Biochemist: The target is the Clostridium hydrogenase assembly protein HypC: MCLAVSGKILELKESSAVVDIGNIKMKVDISLIDEAKEGDYILIHGGFGIQKVDEEYHSFLQETIDQIYYEFEGGPNA

The starting design is an antibody Fv: VH: EVQLQQSGPELVKPGASVKMSCKASGYSNDIDIMHWVKQKPGQGLEWIGYIIVEFDETKYNEKFKGKATLTSDKSSSTAYMELSSLTSEDSAVYYCARGAFLAYWGQGTLVTVSA VL: DIVMTQSPATLSVTPGDRVSLSCRASQSIGSSLHWYRQKSHESPRLLIKYVSESLSGIPSRFSGSGSGSDFTLSINSVEPEDVGVYYCQNLYNGRFTFGSGTKLEIK

Predicted starting complex, target first:
């Protein structure tokens, strides 16, 4: 299973962007994204932004990733 | 190491359609994005479009919208391109190539459109 | 939208020559510039990605440089096996654009 994540574009530089993925900032190649803008949410795969997503879909993905991370870390009561 | 095997040459008549295949084997760190590229004899490379297999996401060069249709079969690791309403201008070698940097190329499929 | 102009169209050289192949973009493209070589009757091969990052197995005599809209592929000492057509390529807004190519041949 190839896990896809999404993040919010914080800063643009022509073909790349700094993207916020769950409080982690990553440099992502955005050359595949049509008319990328700061504040856009994008789906990320293999170090590339592959398409824009809306905020609701991003929130869903983020909650799913947070749930996976929480279960592996044993949660706050562990 | 990814290897791409394309279907064999096609001799077709004007007005017909042709569908060619590109089967991938092996593994790569690159994203699973398959491109198609046209090269007429003695000419340069012309990008047709891509398909991102996992998300069924396609993008076309505007020049090829209505001419080329890209599909894939994830279960067989095979990408397809169909060319419609063939004319002599469609006679070319067509390559598939994989990855964001087109690091892996098929051997090409020769299409000859002849009356 | 982006036009990639390569010069010269044909470059005839003697083995041992240092050569430079030019690629110019119609606008600034940052570092989204990649180089390929196509030998006669073969598929293209990626040589360099992101202006200057050589792929594994590429001889050290090949190097890339440039920024913004002007880029160069250099071959420090040309060998007979280097004949072929060299293409630059850019990716912008999901569109892949190849340059027109520079044919490298031996005199």
């Amino acid at each position: 299973m190839c896990l896809a994540v999404s993040g919010k574009i914080l800063e643009l530089k022509e073909s790349s962007a700094v993207v916020d993925i769950g409080n982690i900032k990553m440099k992502v190649d955005i050359s595949l994204i049509d008319e990328a803008k700061e504040g856009d949410y994008i789906l990320i795969h293999g170090g590339f932004g592959i398409q824009k997503v809306d905020e609701e879909y991003h929130s869903f993905l983020q909650e799913t990733i947070d749930q996976i991370y929480y279960e592996f870390e044993g949660g706050p009561n562990a | 190491e990814v290897q791409l095997q394309q279907s064999g040459p096609e001799l077709v008549k004007p007005g017909a359609s042709v569908k060619m295949s590109c089967k991938a084997s092996g593994y790569s760190n690159d994203i699973d994005i398959m491109h198609w590229v046209k090269q007429k004899p003695g000419q340069g490379l012309e990008w047709i479009g891509y398909i991102i297999v996992e998300f069924d996401e396609t993008k076309y060069n505007e020049k090829f919208k209505g001419k080329a249709t890209l599909t894939s079969d994830k279960s067989s690791s095979t990408a397809y391109m169909e060319l419609s309403s063939l004319t002599s201008e469609d006679s070319a070698v067509y390559y598939c190539a994989r990855g964001a940097f087109l690091a892996y190329w098929g051997q090409g499929t020769l299409v000859t459109v002849s009356a | 939208d982006i036009v990639m102009t390569q010069s010269p169209a044909t470059l005839s050289v003697t083995p041992g020559d240092r050569v430079s192949l030019s690629c110019r973009a119609s606008q600034s493209i940052g570092s989204s510039l990649h180089w390929y070589r196509q030998k006669s009757h073969e598929s293209p091969r990626l040589l360099i990605k992101y202006v200057s990052e050589s792929l594994s197995g590429i001889p050290s005599r090949f190097s890339g440089s440039g920024s913004g809209s002007d880029f160069t592929l250099s071959i420090n000492s040309v060998e007979p096996e280097d004949v072929g057509v060299y293409y630059c390529q850019n990716l912008y807004n999901g569109r892949f654009t190849f340059g027109s190519g520079t044919k490298l041949e031996i005199k």

How does it sit?

Structural biologist: All structures and outcomes here are computed rather than measured, with each substitution's effect inferred from the predicted interface. Numbering is sequential along each chain; H: and L: mark the binder's heavy and light chains, and unprefixed residues are the target's.

The heavy loops cover a largely hydrophobic patch of L43, H45, F48 and I50. Both chains meet L32, through H:I33, H:Y50, L:L91 and L:F96. The light chain also supplies hydrogen bonds, from its first loop to E14, its second to D29 and its third to S31, D34 and E35.

Biochemist: What does L:L91F do in the third light loop?

Structural biologist: Computed binding goes down. The leucine rests against S31 and L32, whereas the phenylalanine cannot be placed reliably. The ring may be too bulky here.

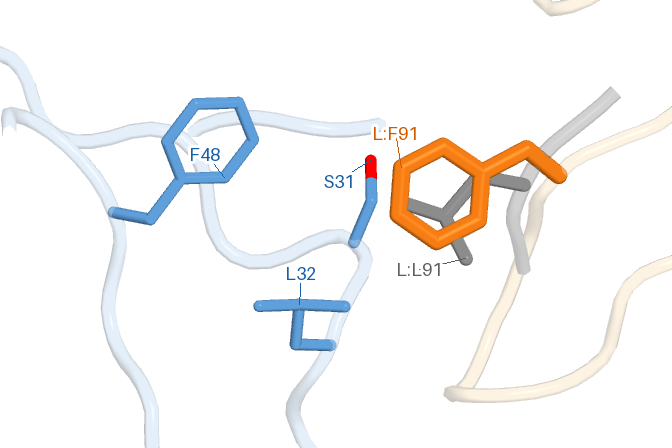
L:L91F near target S31, L32 and F48, with the old side chain gray, the new one orange and target residues blue. The close-ups each come from a single predicted structure, whose polar contacts are dashed; the text follows the consensus of the predictions, so the two can differ.

Biochemist: And L:G94N, in the same loop?

Structural biologist: Computed binding holds steady. Asparagine keeps the backbone hydrogen bond to S31, touches L32 and bonds to its backbone. Elsewhere, H:I31 gains contact with F48, L:S31 with E14 and L:Y50 with S15. However, H:Y50 leaves L32, and L:N93 loses its S31 bond and its packing against D34. The gains and losses may cancel.

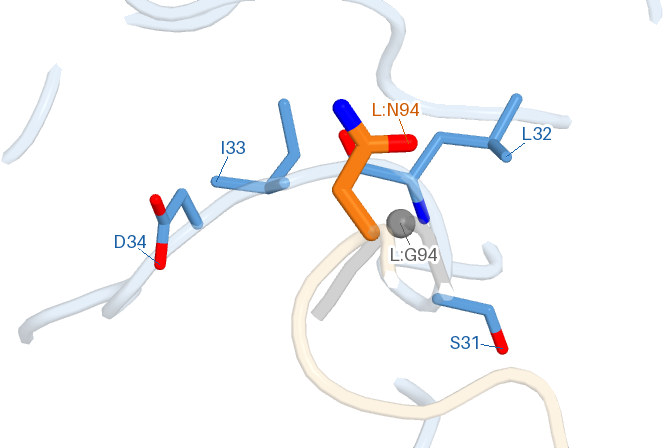
L:G94N beside target S31, L32, I33 and D34.

Biochemist: What about H:E54I, in the second heavy loop?

Structural biologist: It leaves computed binding about the same. The glutamate only grazes C2, and the isoleucine lies against H45, a contact that seems to add little.

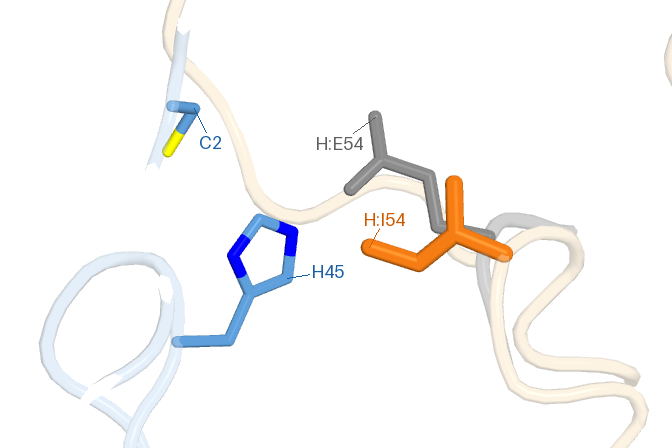
H:E54I with target C2 and H45.

Biochemist: How does L:S28G fare in the first light loop?

Structural biologist: There is no real change in computed binding. Serine hydrogen-bonds to E14, while glycine makes no consistent contact, so that bond looks dispensable.

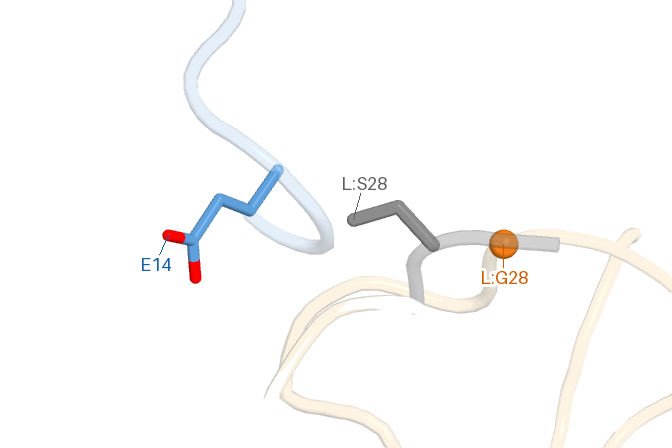
L:S28G near target E14.

Biochemist: And L:S32Y?

Structural biologist: This candidate sends computed binding down. The serine just brushes S15 and S31, and the tyrosine has no dependable modelled position. There may be too little room for a ring.

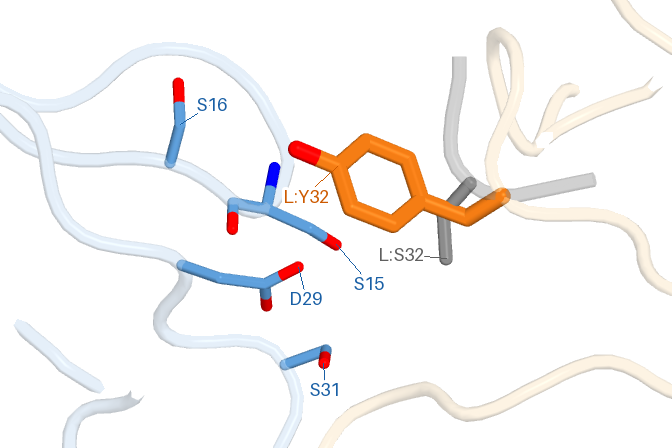
L:S32Y among target S15, S16, D29 and S31.

Biochemist: What happens with H:I52R?

Structural biologist: Down goes computed binding. Isoleucine gives I50 a nonpolar partner, but the prediction cannot settle the arginine. A long, charged side chain probably suits this hydrophobic patch poorly.

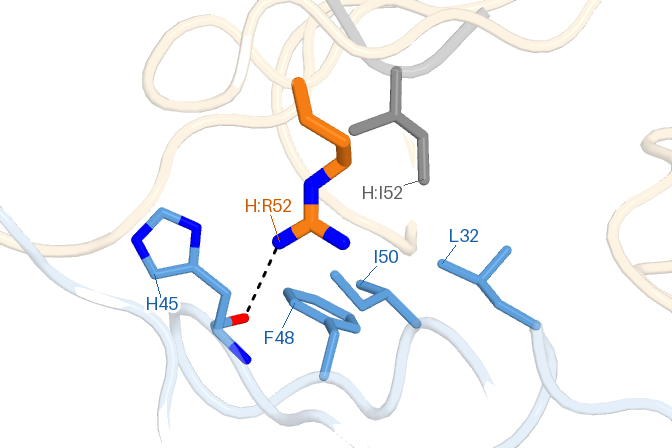
H:I52R near target L32, H45, F48 and I50.

Biochemist: What of L:L91S?

Structural biologist: Computed binding goes down. Leucine's packing against S31 and L32 gives way to an uncertain placement. Serine may be too small or polar, just as phenylalanine may be too large.

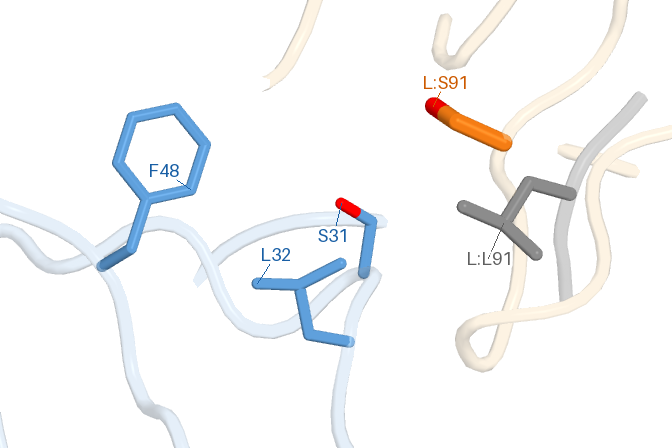
L:L91S near target S31, L32 and F48.

Biochemist: And H:E54L?

Structural biologist: Computed binding stays level. A faint contact with C2 becomes a faint one with H45. Together with the isoleucine result, this suggests a peripheral position where neither charge nor hydrophobicity matters much.

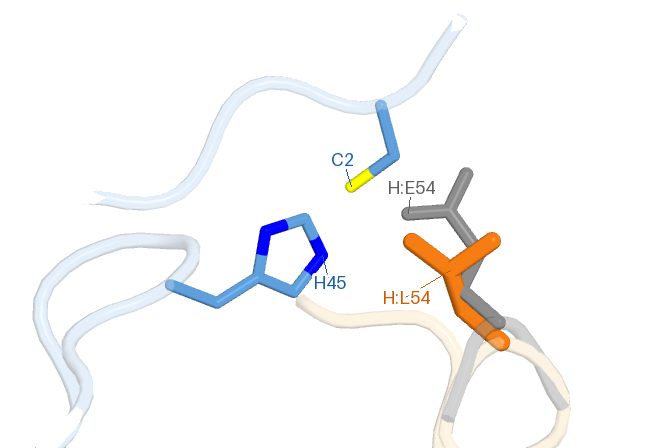
H:E54L with target C2 and H45.

Biochemist: What does H:I31L do in the first heavy loop?

Structural biologist: It makes little difference to computed binding. Isoleucine lies against H45, and leucine reaches F48 and I50 as well. Those extra contacts bring no clear benefit, so the starting design remains the running best.

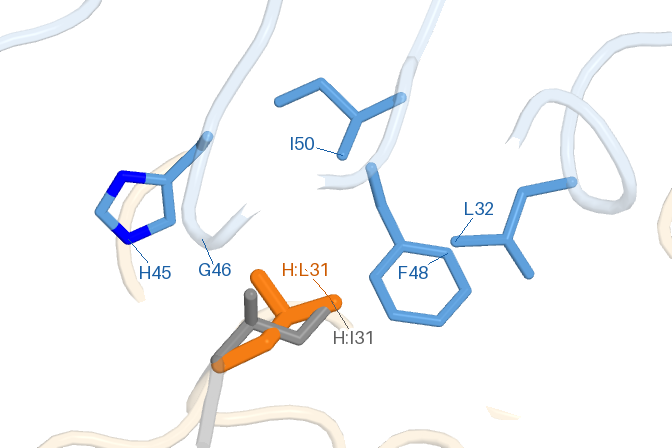
H:I31L among target L32, H45, G46, F48 and I50.

Biochemist: How about L:L91V?

Structural biologist: Computed binding goes up, and this becomes the running best. Valine keeps the S31 contact but gives up L32, as does H:Y50, so the contacts alone don't explain the gain. Since phenylalanine and serine both fare worse, I infer that a compact hydrophobic side chain fits best.

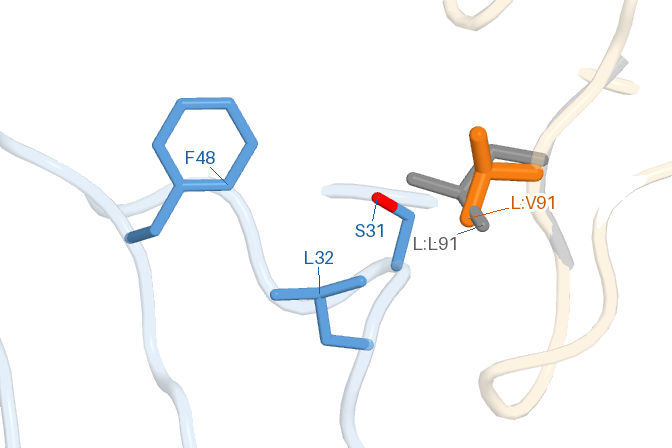
L:L91V near target S31, L32 and F48.

Biochemist: And L:Y92K on top of that?

Structural biologist: Up goes computed binding, so the lysine is carried forward with the valine. Tyrosine and lysine both merely skim S31, while H:I52 picks up contact with I50 relative to the running best. Positive charge might suit the acidic target surface nearby, but no salt bridge appears, and the cause is unclear.

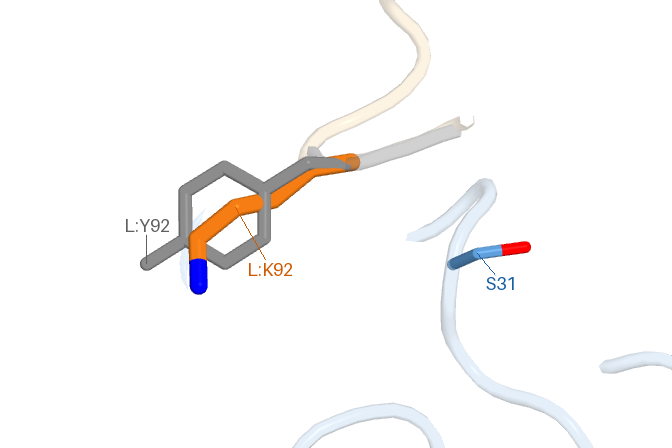
L:Y92K beside target S31.

Biochemist: What about H:V53I?

Structural biologist: Computed binding is essentially unchanged. Neither side chain makes a lasting contact with the target, so the extra carbon probably has nothing to engage.

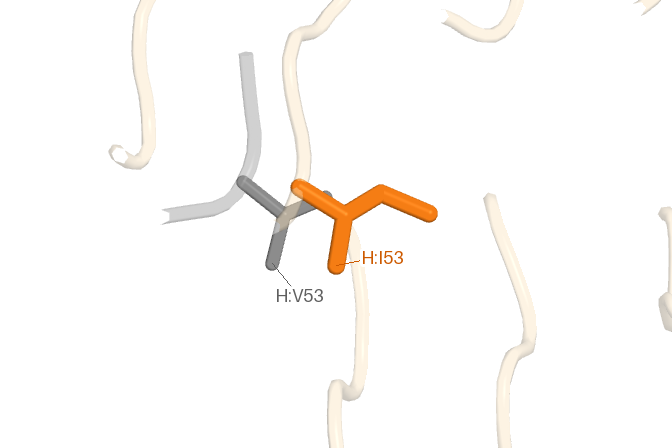
H:V53I, with no target residue close enough to be drawn.

Biochemist: And L:N93D?

Structural biologist: With this substitution, computed binding goes down. Aspartate retains the hydrogen bonds to the backbones of S31 and E35 and still lies against D34. That puts two negative charges side by side, and their repulsion is the likely cost.

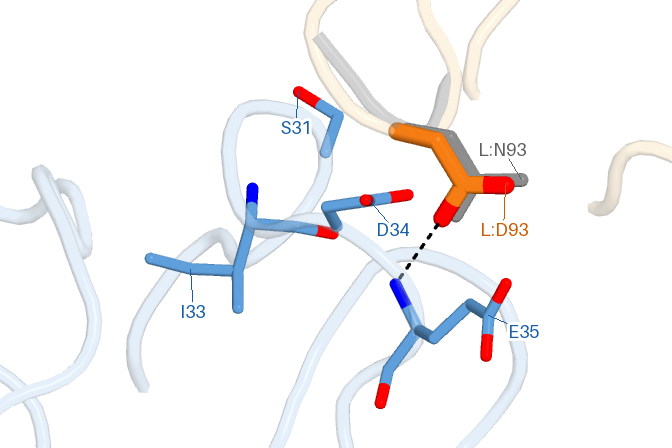
L:N93D beside target S31, I33, D34 and E35.

Biochemist: What does L:G30R do?

Structural biologist: It takes computed binding down. Glycine's backbone hydrogen-bonds to E14, whereas arginine only leans on it, forming no salt bridge despite the opposite charge. L:S28 loses its E14 bond too. Since that bond looked dispensable earlier, the lost backbone bond or a disturbed loop shape is the likelier cause.

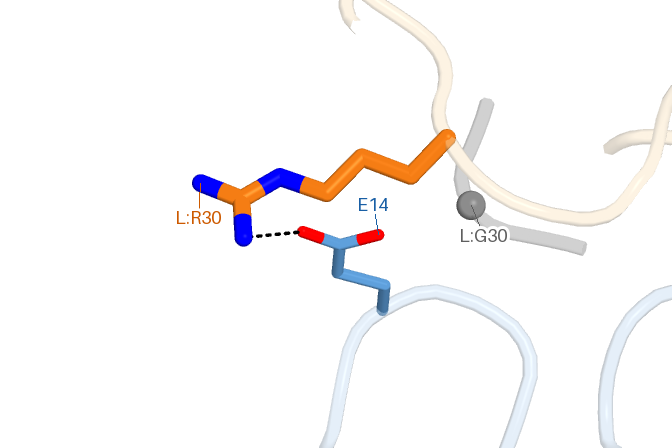
L:G30R next to target E14.

Biochemist: How does H:E57I fare in the second heavy loop?

Structural biologist: Computed binding goes up, and the isoleucine joins the running best. The glutamate hardly reaches Q51, while isoleucine nestles against both I50 and Q51. It plausibly extends the nonpolar cover that H:I52 and H:F55 give this strand.

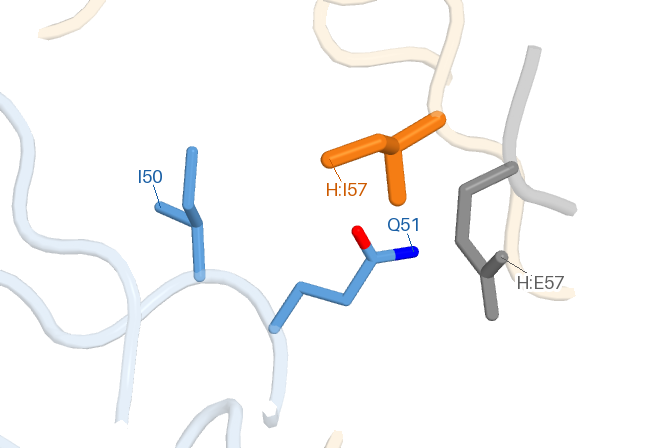
H:E57I with target I50 and Q51.

Biochemist: And H:I31L in this background?

Structural biologist: Again, computed binding scarcely moves. Leucine keeps the H45 contact and adds F48, but the two isomers seem interchangeable. The isoleucine stays.

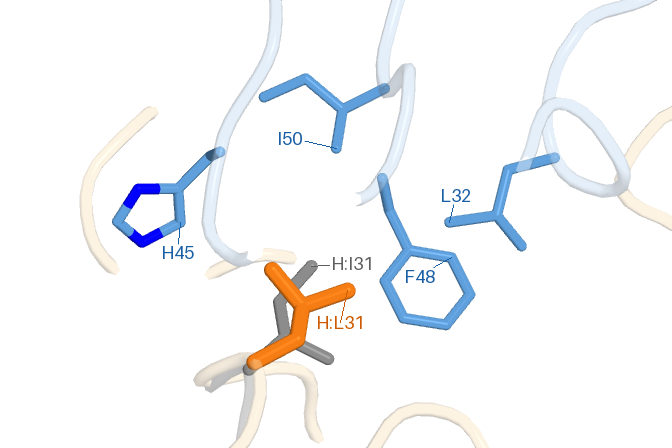
H:I31L near target L32, H45, F48 and I50.

Biochemist: What about H:I33N?

Structural biologist: Computed binding goes down. In the running best, the isoleucine only grazes L32, and so does the asparagine, so the contacts offer no explanation. A polar amide may be unwelcome beside that leucine, or may support the loop less well.

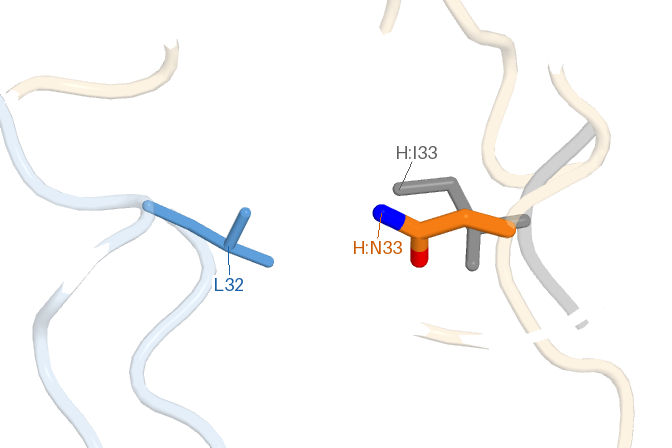
H:I33N near target L32.

Biochemist: And H:F55H?

Structural biologist: Computed binding comes out about even, and the substitution is not kept. Phenylalanine lies against A4, L43, H45 and I50. Histidine keeps I50 and hydrogen-bonds to H45, which may offset the lost packing.

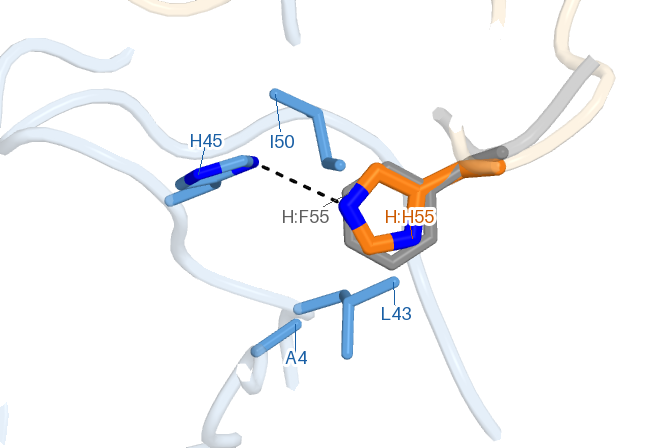
H:F55H among target A4, L43, H45 and I50.

Biochemist: Which design is best overall?

Structural biologist: The one carrying L:L91V + L:Y92K + H:E57I. Its computed binding is far above the start's, though the predicted interface is only moderately confident.

Its sequence is: VH: EVQLQQSGPELVKPGASVKMSCKASGYSNDIDIMHWVKQKPGQGLEWIGYIIVEFDITKYNEKFKGKATLTSDKSSSTAYMELSSLTSEDSAVYYCARGAFLAYWGQGTLVTVSA VL: DIVMTQSPATLSVTPGDRVSLSCRASQSIGSSLHWYRQKSHESPRLLIKYVSESLSGIPSRFSGSGSGSDFTLSINSVEPEDVGVYYCQNVKNGRFTFGSGTKLEIK

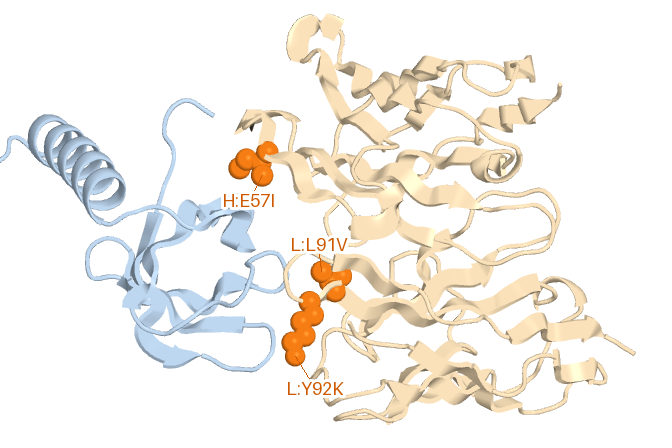
The whole final complex, with the target pale blue, the binder pale orange and side chains that differ from the start as orange spheres.

Biochemist: So what does this target want from a binder?

Structural biologist: The predictions favor hydrophobic cover over the strands around I50, with isoleucine at H:52 and H:57 and a ring at H:55, either phenylalanine or histidine. H:I31 or a leucine there meets H45, and isoleucine beats asparagine at H:33. H:A100 and H:F101 against F48, H:Y50 and L:F96 against L32, and L:Y50 bonded to D29 also carry the modelled interface, though no candidate varies them.

Along the loop from S31 to E35, the predictions favor a compact valine at L:91, lysine over tyrosine at L:92, and a neutral asparagine at L:93, with backbone hydrogen bonds from L:93 and L:94. Beside E14, they favor glycine at L:30.

They disfavor phenylalanine or serine at L:91, tyrosine at L:32, arginine at H:52 or L:30, and a negative charge against D34.